# Binding the exposed sheet of a PaaI family thioesterase

An exposed β-sheet sets a binder two chemical problems. Its edge offers backbone groups that need precisely placed hydrogen-bond partners, while its face mixes greasy side chains with charged ones that are costly to bury. Here the sheet belongs to a bacterial PaaI family thioesterase, and the design is a 90-residue minibinder.

Target sequence: MTNSGRFDGAAPMPARCLGLTTMHVEPGSVAISGRVDPEYDDDPECIHSLTSATLDVALDRAVRSTLDESHASAVIELTVRYARSFNSANGNLICRASVTQLSEHLGTASAHIVDADENRFVEADATCMIRRI

Starting binder: MIEIMKVRQREVEGSDPAGTTIVGPFARPLYQRPLDDGNERLSVYYAEEKYGNFLVIKFRRGDDVYWFVLEVEDEDEVEERVEEVLERFL

Predicted structure:
Amino acid sequence: MTNSGRFDGAAPMPARCLGLTTMHVEPGSVAISGRVDPEYDDDPECIHSLTSATLDVALDRAVRSTLDESHASAVIELTVRYARSFNSANGNLICRASVTQLSEHLGTASAHIVDADENRFVEADATCMIRRI
Amino acid sequence: MIEIMKVRQREVEGSDPAGTTIVGPFARPLYQRPLDDGNERLSVYYAEEKYGNFLVIKFRRGDDVYWFVLEVEDEDEVEERVEEVLERFL
């Protein structure tokens, strides 16, 4: 049984497809890292789409990692702000998502994608509904 | 009972400070309504859950966003409860 609050392992599918293959989760915090697959270097729209999906999963997982087994989260809104383009030439990247606020039925989180020098490529925020299951 | 959460919008230094907003499938969007000549915006969502039905309201004014969550009996109650939120809080 996987502890939903902690995880070290393979990243979820959209992140893996982009090339960010390793995920670490602690309560309220997610880090997904790797290098963009060179396959996409000539396809910036594909990078853009996979990046949005990666942020979606990371932000939702950050909120989910604070919840017990009787609750789940689902993203209501995701806002993504692209500052700089990137591809495989940027080396290893890390997507970090953290919970910012929690209440009974709502959770918010923020995220960014940076390189080793902390150059910011993308930032995002999400508001999630928290529900009983 | 009305659950309220205030979120302050962050400014992103760079070329795209407004960003692109994507609405997930969890809560069904009902409508959006600009207010105060477009300086404010109300977004209304409805969610059916196993343990209840919920009205979710997003209100944006400048850099501030307020989220309201209310349990409702069904979708017919939405208009009345939205007016309640507007009158009491906005």

Every structure here, and every gain, loss or tie, is computed rather than measured. At the outset, binder Thr20, Ile22 and Gly24 pair with the backbone of target Val80, Leu78 and Ile76, while the binder's sheet covers the neighboring face. Each trial swaps binder residues in the parent, the best design so far.

## The sheet face and its flanking loops

Trial 1 scores Val56→His, and the predicted verdict is inconsequential. On the binder's fifth strand, valine grazes target Ile76 and Met129, whereas histidine rests against Ile76. Nearby contacts come and go, perhaps cancelling out, and the parent stays.

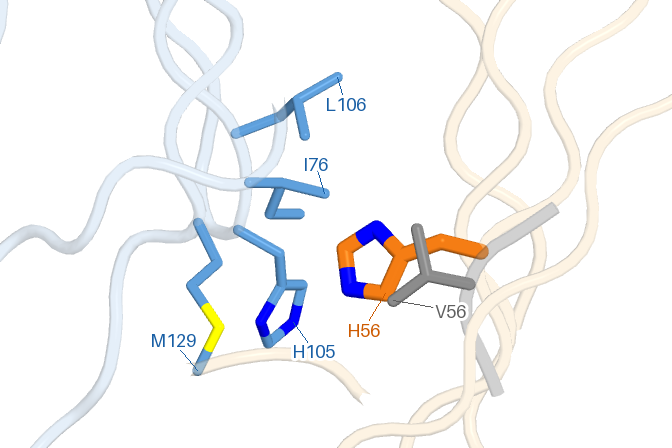
Val56→His near target Ile76 and Met129, with the old side chain gray, the new one orange and target residues blue. Here and below, any dashes link polar atoms that lie close in one sampled model; the description keeps to bonds found in a majority of the models.

In trial 2, the predicted effect of Glu3→Gln/Asp16→Asn/Glu49→Arg on target engagement is a large reduction. No reliable pose emerges. Glu3 had hydrogen-bonded to the target's Ser103–His105 loop, Asp16 had brushed target Arg81, and Glu49 had lain against target Arg131. Setting arginine against arginine may hurt, but three acids disappear together.

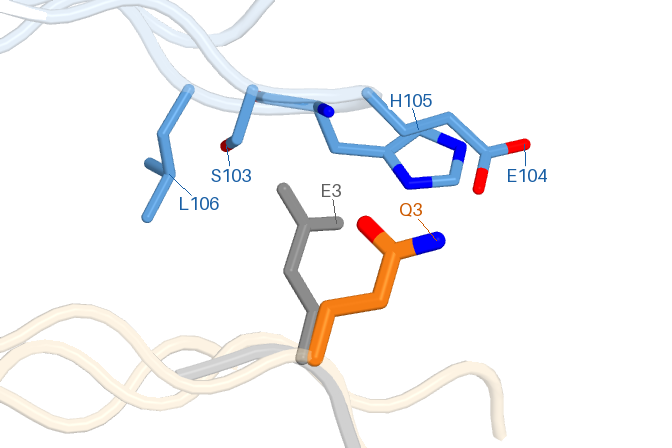
Glu3→Gln by target Ser103, Glu104 and His105, overlaid on the parent's pose.

Trial 3 builds Glu3→Asp/Val12→Leu/Gly14→Ser, which is predicted to be the stronger binder. On the first strand, the shorter Asp3 keeps most hydrogen bonds to the target loop and no longer crowds the like-charged Glu104. Loop residue 12 leaves target Glu123 for Thr79 and Arg81, while Ser14 makes no lasting contact. Reduced repulsion and new packing are both plausible causes. All three swaps carry forward.

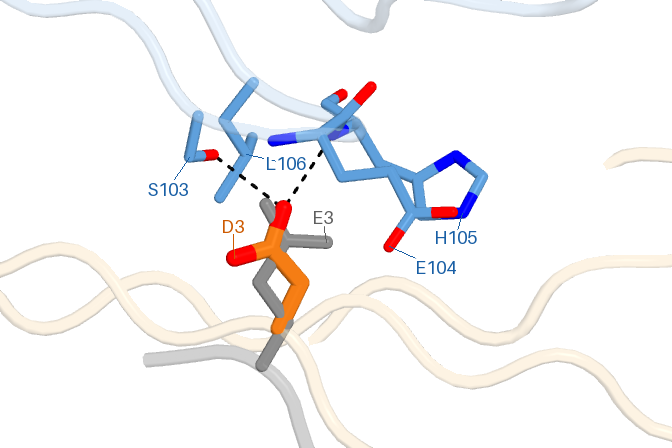
Glu3→Asp beside target Ser103, Glu104 and His105.

## The strand edge and the Met129 patch

For trial 4, Arg10→His/Ile22→Phe/Gly24→Leu, the computed verdict is strongly detrimental. Phe22 and Leu24 preserve the strand pairing and add packing on target Leu78 and Val75. However, His10 drops arginine's hydrogen bond to the backbone of target Arg81. That loss, or strain from replacing a flexible glycine, may outweigh the added surface.

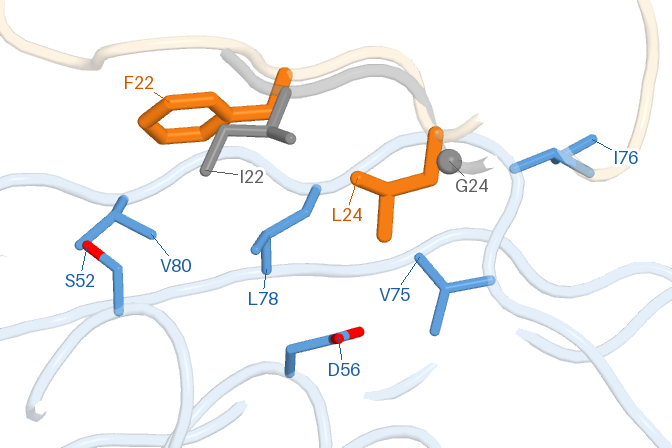
Ile22→Phe/Gly24→Leu along target Val75, Ile76 and Leu78.

With Phe54→Val in trial 5, predicted engagement falls below the parent's. On the fifth strand, phenylalanine spans target His105 and Met129. Valine touches Met129 and Arg131 but misses His105, and the salt bridge from binder Glu49 to Arg131 disappears. A small side chain probably underfills this space.

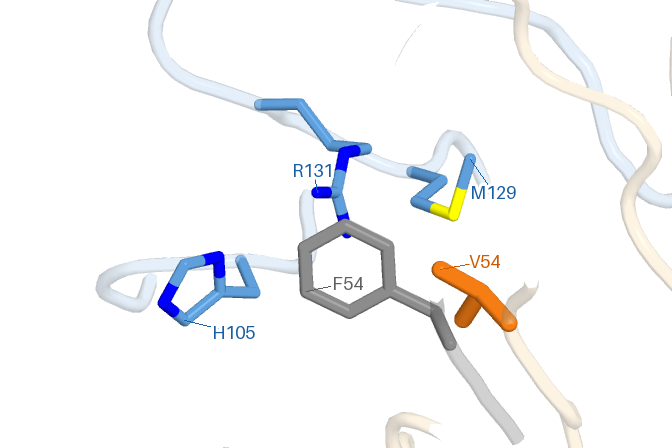
Phe54→Val among target His105, Met129 and Arg131.

The Glu49→Asp variant of trial 6 is predicted to bind about as well as the parent, which is retained. This fourth-strand acid stops packing against target Arg131 but keeps the salt bridge, suggesting that charge matters more than length. Binder Leu12 and Ala18 also lose touch with target Thr79 and Tyr82, so those contacts appear dispensable.

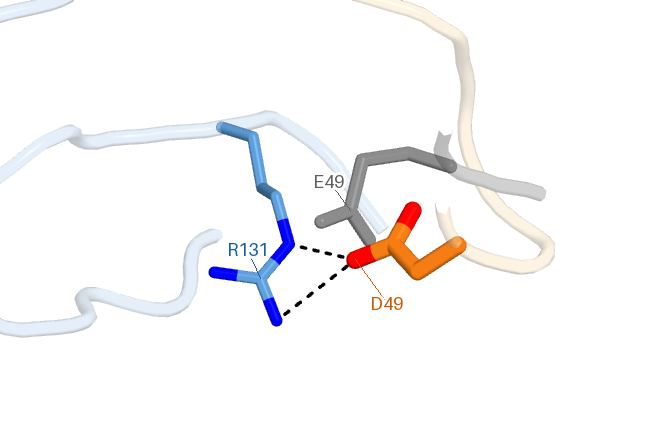
Glu49→Asp next to target Arg131.

Trial 7 scores Ile22→Trp as detrimental to predicted binding. Tryptophan keeps the backbone pairing with target Leu78 and adds packing against that residue and the helix residue Ser52. The local contacts do not explain the decline.

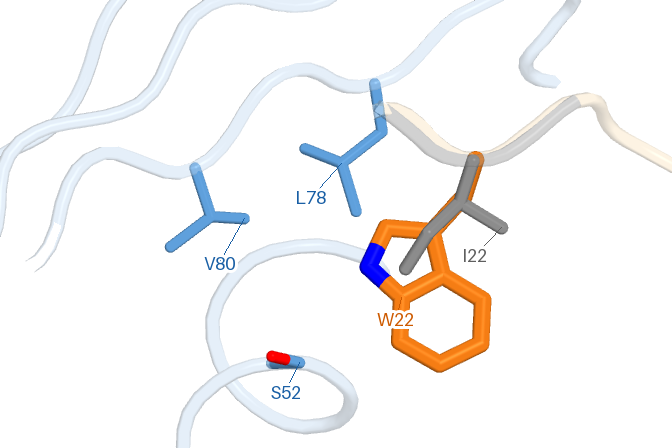
Ile22→Trp near target Ser52, Leu78 and Val80.

In trial 8, Asp3→Glu/Phe26→Tyr/Lys58→Arg sharply reduces modelled engagement. Glu3 again brings its charge near target Glu104. Loop residue 26, which lay across target Ala74, Met129 and Arg131, now reaches only Ala74. Arg58 preserves lysine's salt bridge to target Glu77, making the other two swaps likelier culprits.

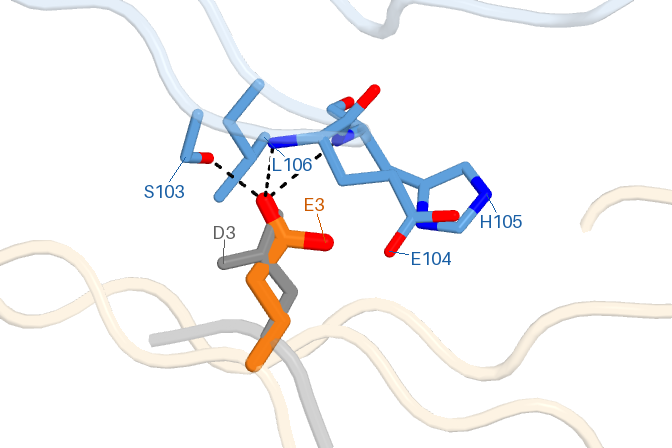
Asp3→Glu at the target's Ser103–His105 loop.

Trial 9 makes Phe26→Trp alone, and it is predicted to be a much weaker binder. The indole touches target Ala74 and Arg131 but loses Met129, and binder Gly24 loses its backbone bond to target Ile76. The larger ring seems to pry open the end of the strand pairing.

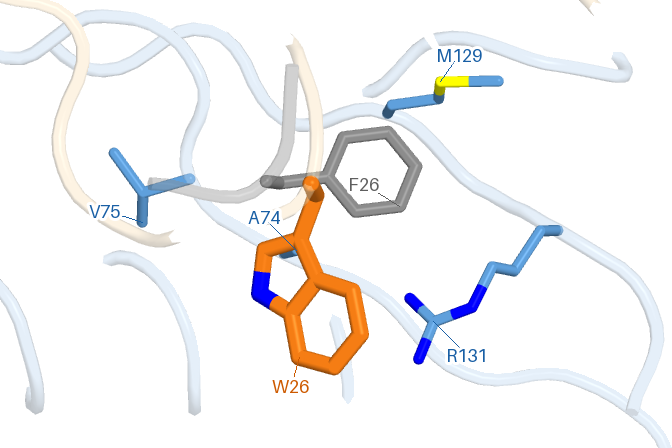
Phe26→Trp beside target Ala74, Met129 and Arg131.

## Charged residues around the rim

Trial 10 scores Leu12→Ala/Tyr45→Trp/Glu49→Lys, with a strongly detrimental computed verdict. The model finds no dependable pose. Ala12 removes the bulk that met target Thr79 and Arg81, Trp45 enlarges a residue that skimmed target Glu77, and Lys49 reverses the charge facing target Arg131. Repulsion is again a suspect, though it is not isolated.

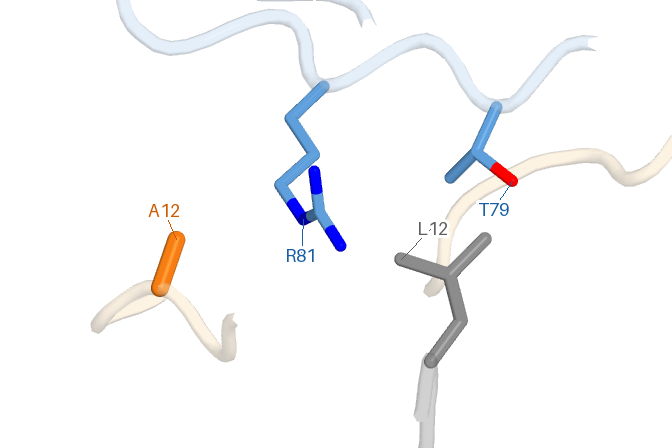
Leu12→Ala near target Thr79 and Arg81, overlaid on the parent's pose.

In trial 11, Phe26→Tyr/Glu49→Leu/Phe54→Val lowers predicted engagement. Tyr26 again keeps only target Ala74, and Val54 scarcely reaches target Met129. Leu49 trades its salt bridge for packing on Met129 and Arg131, which apparently cannot make up for the contacts both phenylalanines supplied.

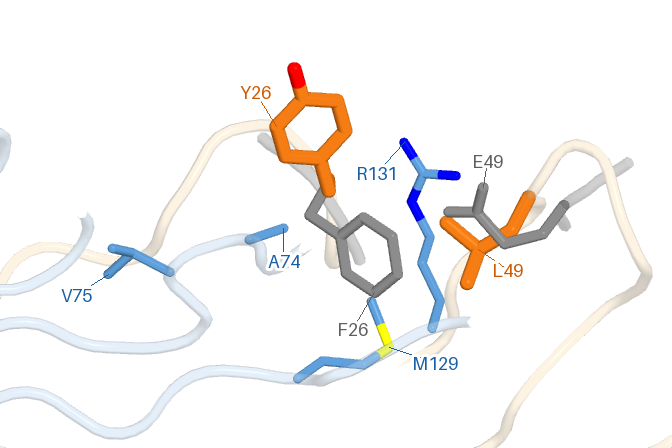
Phe26→Tyr/Glu49→Leu around target Ala74, Met129 and Arg131.

Trial 12 builds Arg10→Asn/Glu49→Leu/Tyr51→Arg, expected to bind more weakly than the parent. Loop residue 51 still lies on target Arg132 and Ile133 and adds a hydrogen bond to the latter's backbone. Meanwhile Asn10 lets go of target Arg81, and Leu49 cannot form a salt bridge with target Arg131. Those losses may dominate.

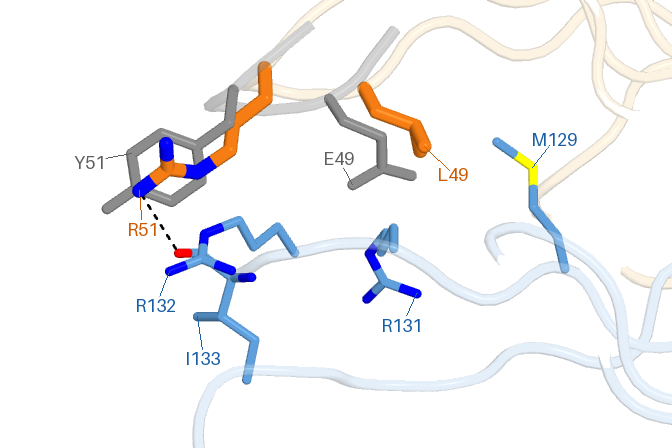
Tyr51→Arg/Glu49→Leu by target Met129, Arg131, Arg132 and Ile133.

For Ala18→Arg/Ile22→Val/Glu49→Phe in trial 13, the predicted verdict is detrimental. Loop residue 18 moves from target Tyr82 to His48, and Val22 loses the backbone pairing with target Leu78. Phe49 covers target Met129 and Arg131 without an ionic bond. Either missing polar interaction could be responsible.

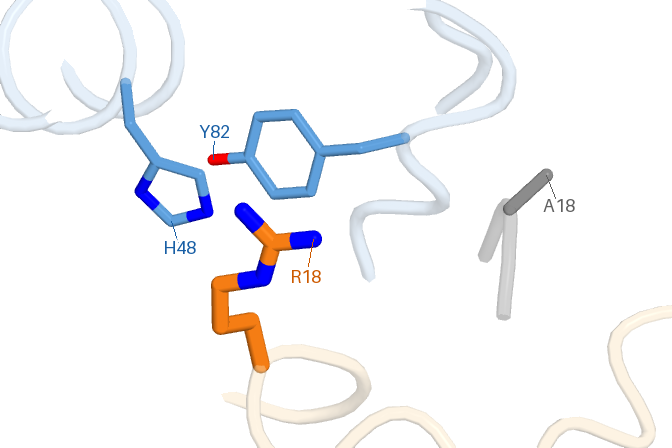
Ala18→Arg near target His48 and Tyr82, with the parent laid onto the variant's pose.

## The binder's loops

Trial 14 introduces Phe26→Ile, and computed engagement drops steeply. Isoleucine holds target Ala74 but reaches neither Met129 nor Arg131. Tyrosine, tryptophan and isoleucine all lose Met129, which suggests that this spot selects for phenylalanine's shape and that being aromatic or greasy is not enough.

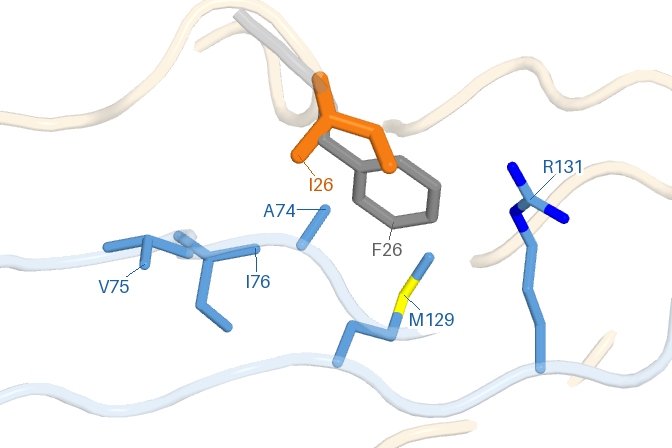
Phe26→Ile by target Ala74, Met129 and Arg131.

The Arg10→Tyr variant of trial 15 is the weaker predicted binder. Tyrosine only brushes target Arg81 and Asp125, giving up the hydrogen bond to Arg81's backbone. This lone swap suggests that Arg10 earns its place despite sitting near another positive charge.

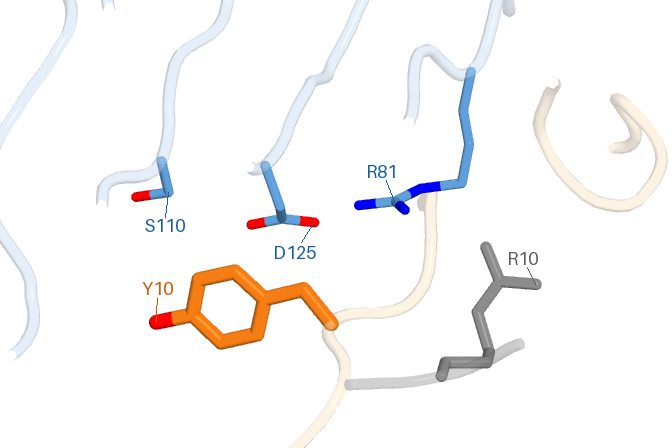
Arg10→Tyr near target Arg81 and Asp125, with the parent laid onto the variant's pose.

Trial 16 scores Asp3→Glu/Arg10→Gln/Tyr51→Ile as strongly detrimental to predicted binding. Glu3 gains a hydrogen bond to target His105 but approaches Glu104 again. Gln10 loses hold of target Arg81, and Ile51 keeps target Arg132 while releasing Ile133. Several modest penalties may be adding up.

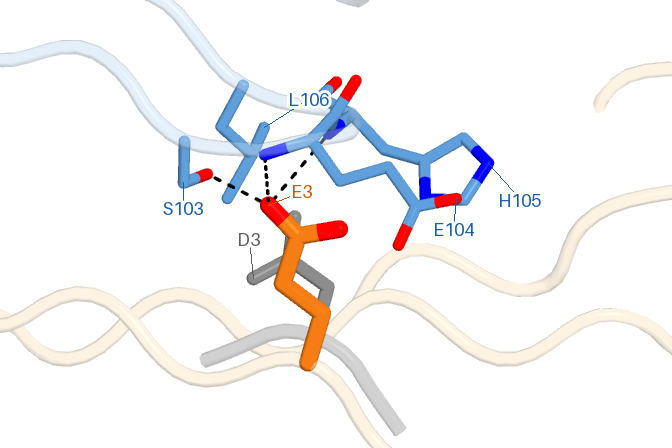
Asp3→Glu against target Ser103, Glu104 and His105.

## The central face and the adjoining helix

In trial 17, Leu12→Met/Glu49→Asp/Trp67→Asp greatly reduces predicted engagement. No trustworthy pose remains. Asp49 was tolerated alone, and Met12 stays hydrophobic, so suspicion falls on the sixth strand. There Trp67 had covered target Ile76, Glu77, Leu106 and Thr127. Aspartate would strip away that cover and put an acid near Glu77.

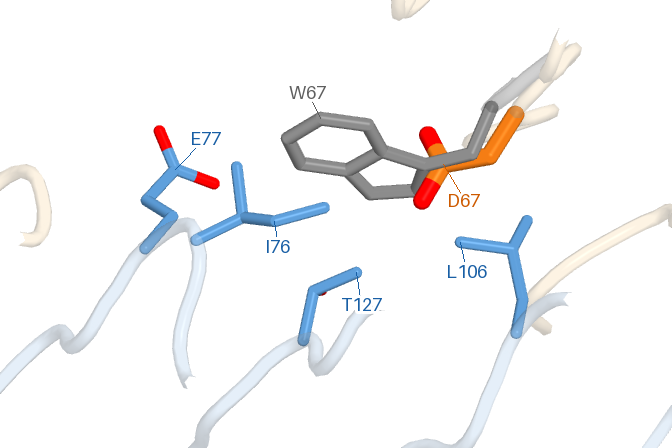
Trp67→Asp facing target Ile76, Glu77, Leu106 and Thr127.

Trial 18 builds Phe54→Trp, predicted to be a much stronger binder. The indole keeps phenylalanine's contacts with target His105 and Met129 and extends to Arg131, while binder Val69 also gains Met129. Together with the valine result, this points to a space that rewards a broad ring. Trp54 joins the parent.

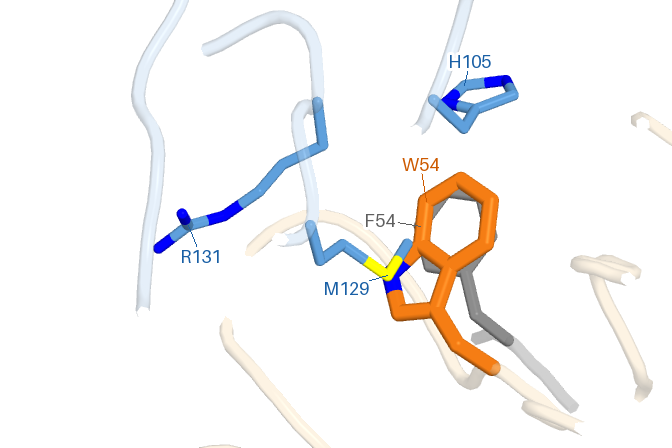
Phe54→Trp across target His105, Met129 and Arg131.

Trial 19 scores Met1→Ser/Ile22→Tyr/Ala27→Val, and the computed verdict is beneficial. Ser1 gives up faint contacts with target Glu104 and His105. Tyr22 keeps the strand pairing and extends its packing from target Leu78 to Ser52 and Val80, the last of which Trp22 missed. Loop residue 27 goes from grazing target Ile76 to resting on it. The added packing probably helps, though no swap can be credited alone, and all three are kept.

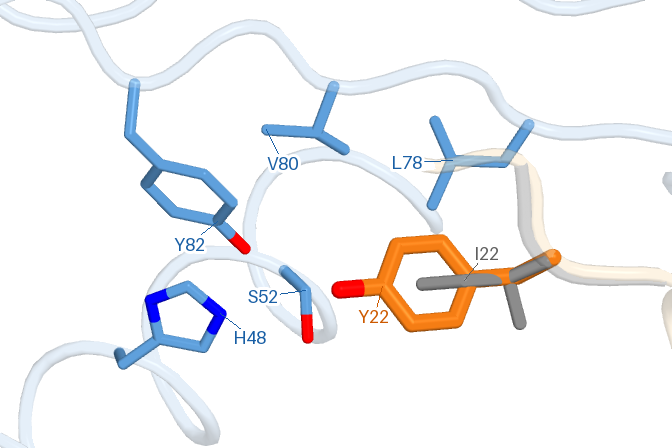
Ile22→Tyr among target Ser52, Leu78 and Val80.

## What this surface asks of a binder

The best design comes from trial 19 and carries Met1→Ser/Glu3→Asp/Val12→Leu/Gly14→Ser/Ile22→Tyr/Ala27→Val/Phe54→Trp. It has a confidently modelled interface and is predicted to bind far better than the starting design.

Final binder: SIDIMKVRQRELESSDPAGTTYVGPFVRPLYQRPLDDGNERLSVYYAEEKYGNWLVIKFRRGDDVYWFVLEVEDEDEVEERVEEVLERFL

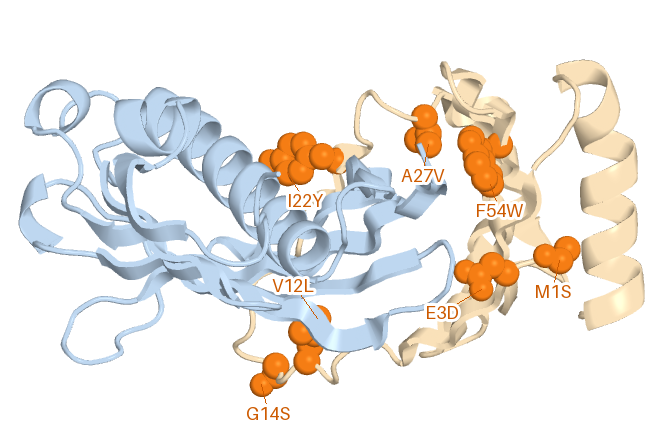
The final complex, with the target pale blue, the binder pale orange and side chains that differ from the start as orange spheres.

The predictions favor intact backbone pairing from binder positions 20, 22 and 24 to the target's edge strand, backed by well-fitted aromatics. The clearest preferences are phenylalanine at 26 and tryptophan at 54, both against target Met129 and Arg131. Trp67 over target Ile76 and Leu106, Tyr22 by the helix, and Leu12 and Val27 in the loops are supported only by combined swaps.

Around that core, the models favor arginine at binder position 10, which in the final design forms a salt bridge with target Glu123. They also appear to prefer a short acid at 3 for the target's Ser103–His105 loop and either acid at 49 for target Arg131, while a basic residue at 58 pairs with target Glu77.

The predictions argue against replacing Phe26 or Arg10, shrinking position 54 or putting tryptophan at 22. More tentatively, they warn against a positive charge at 49 or an acid at 67.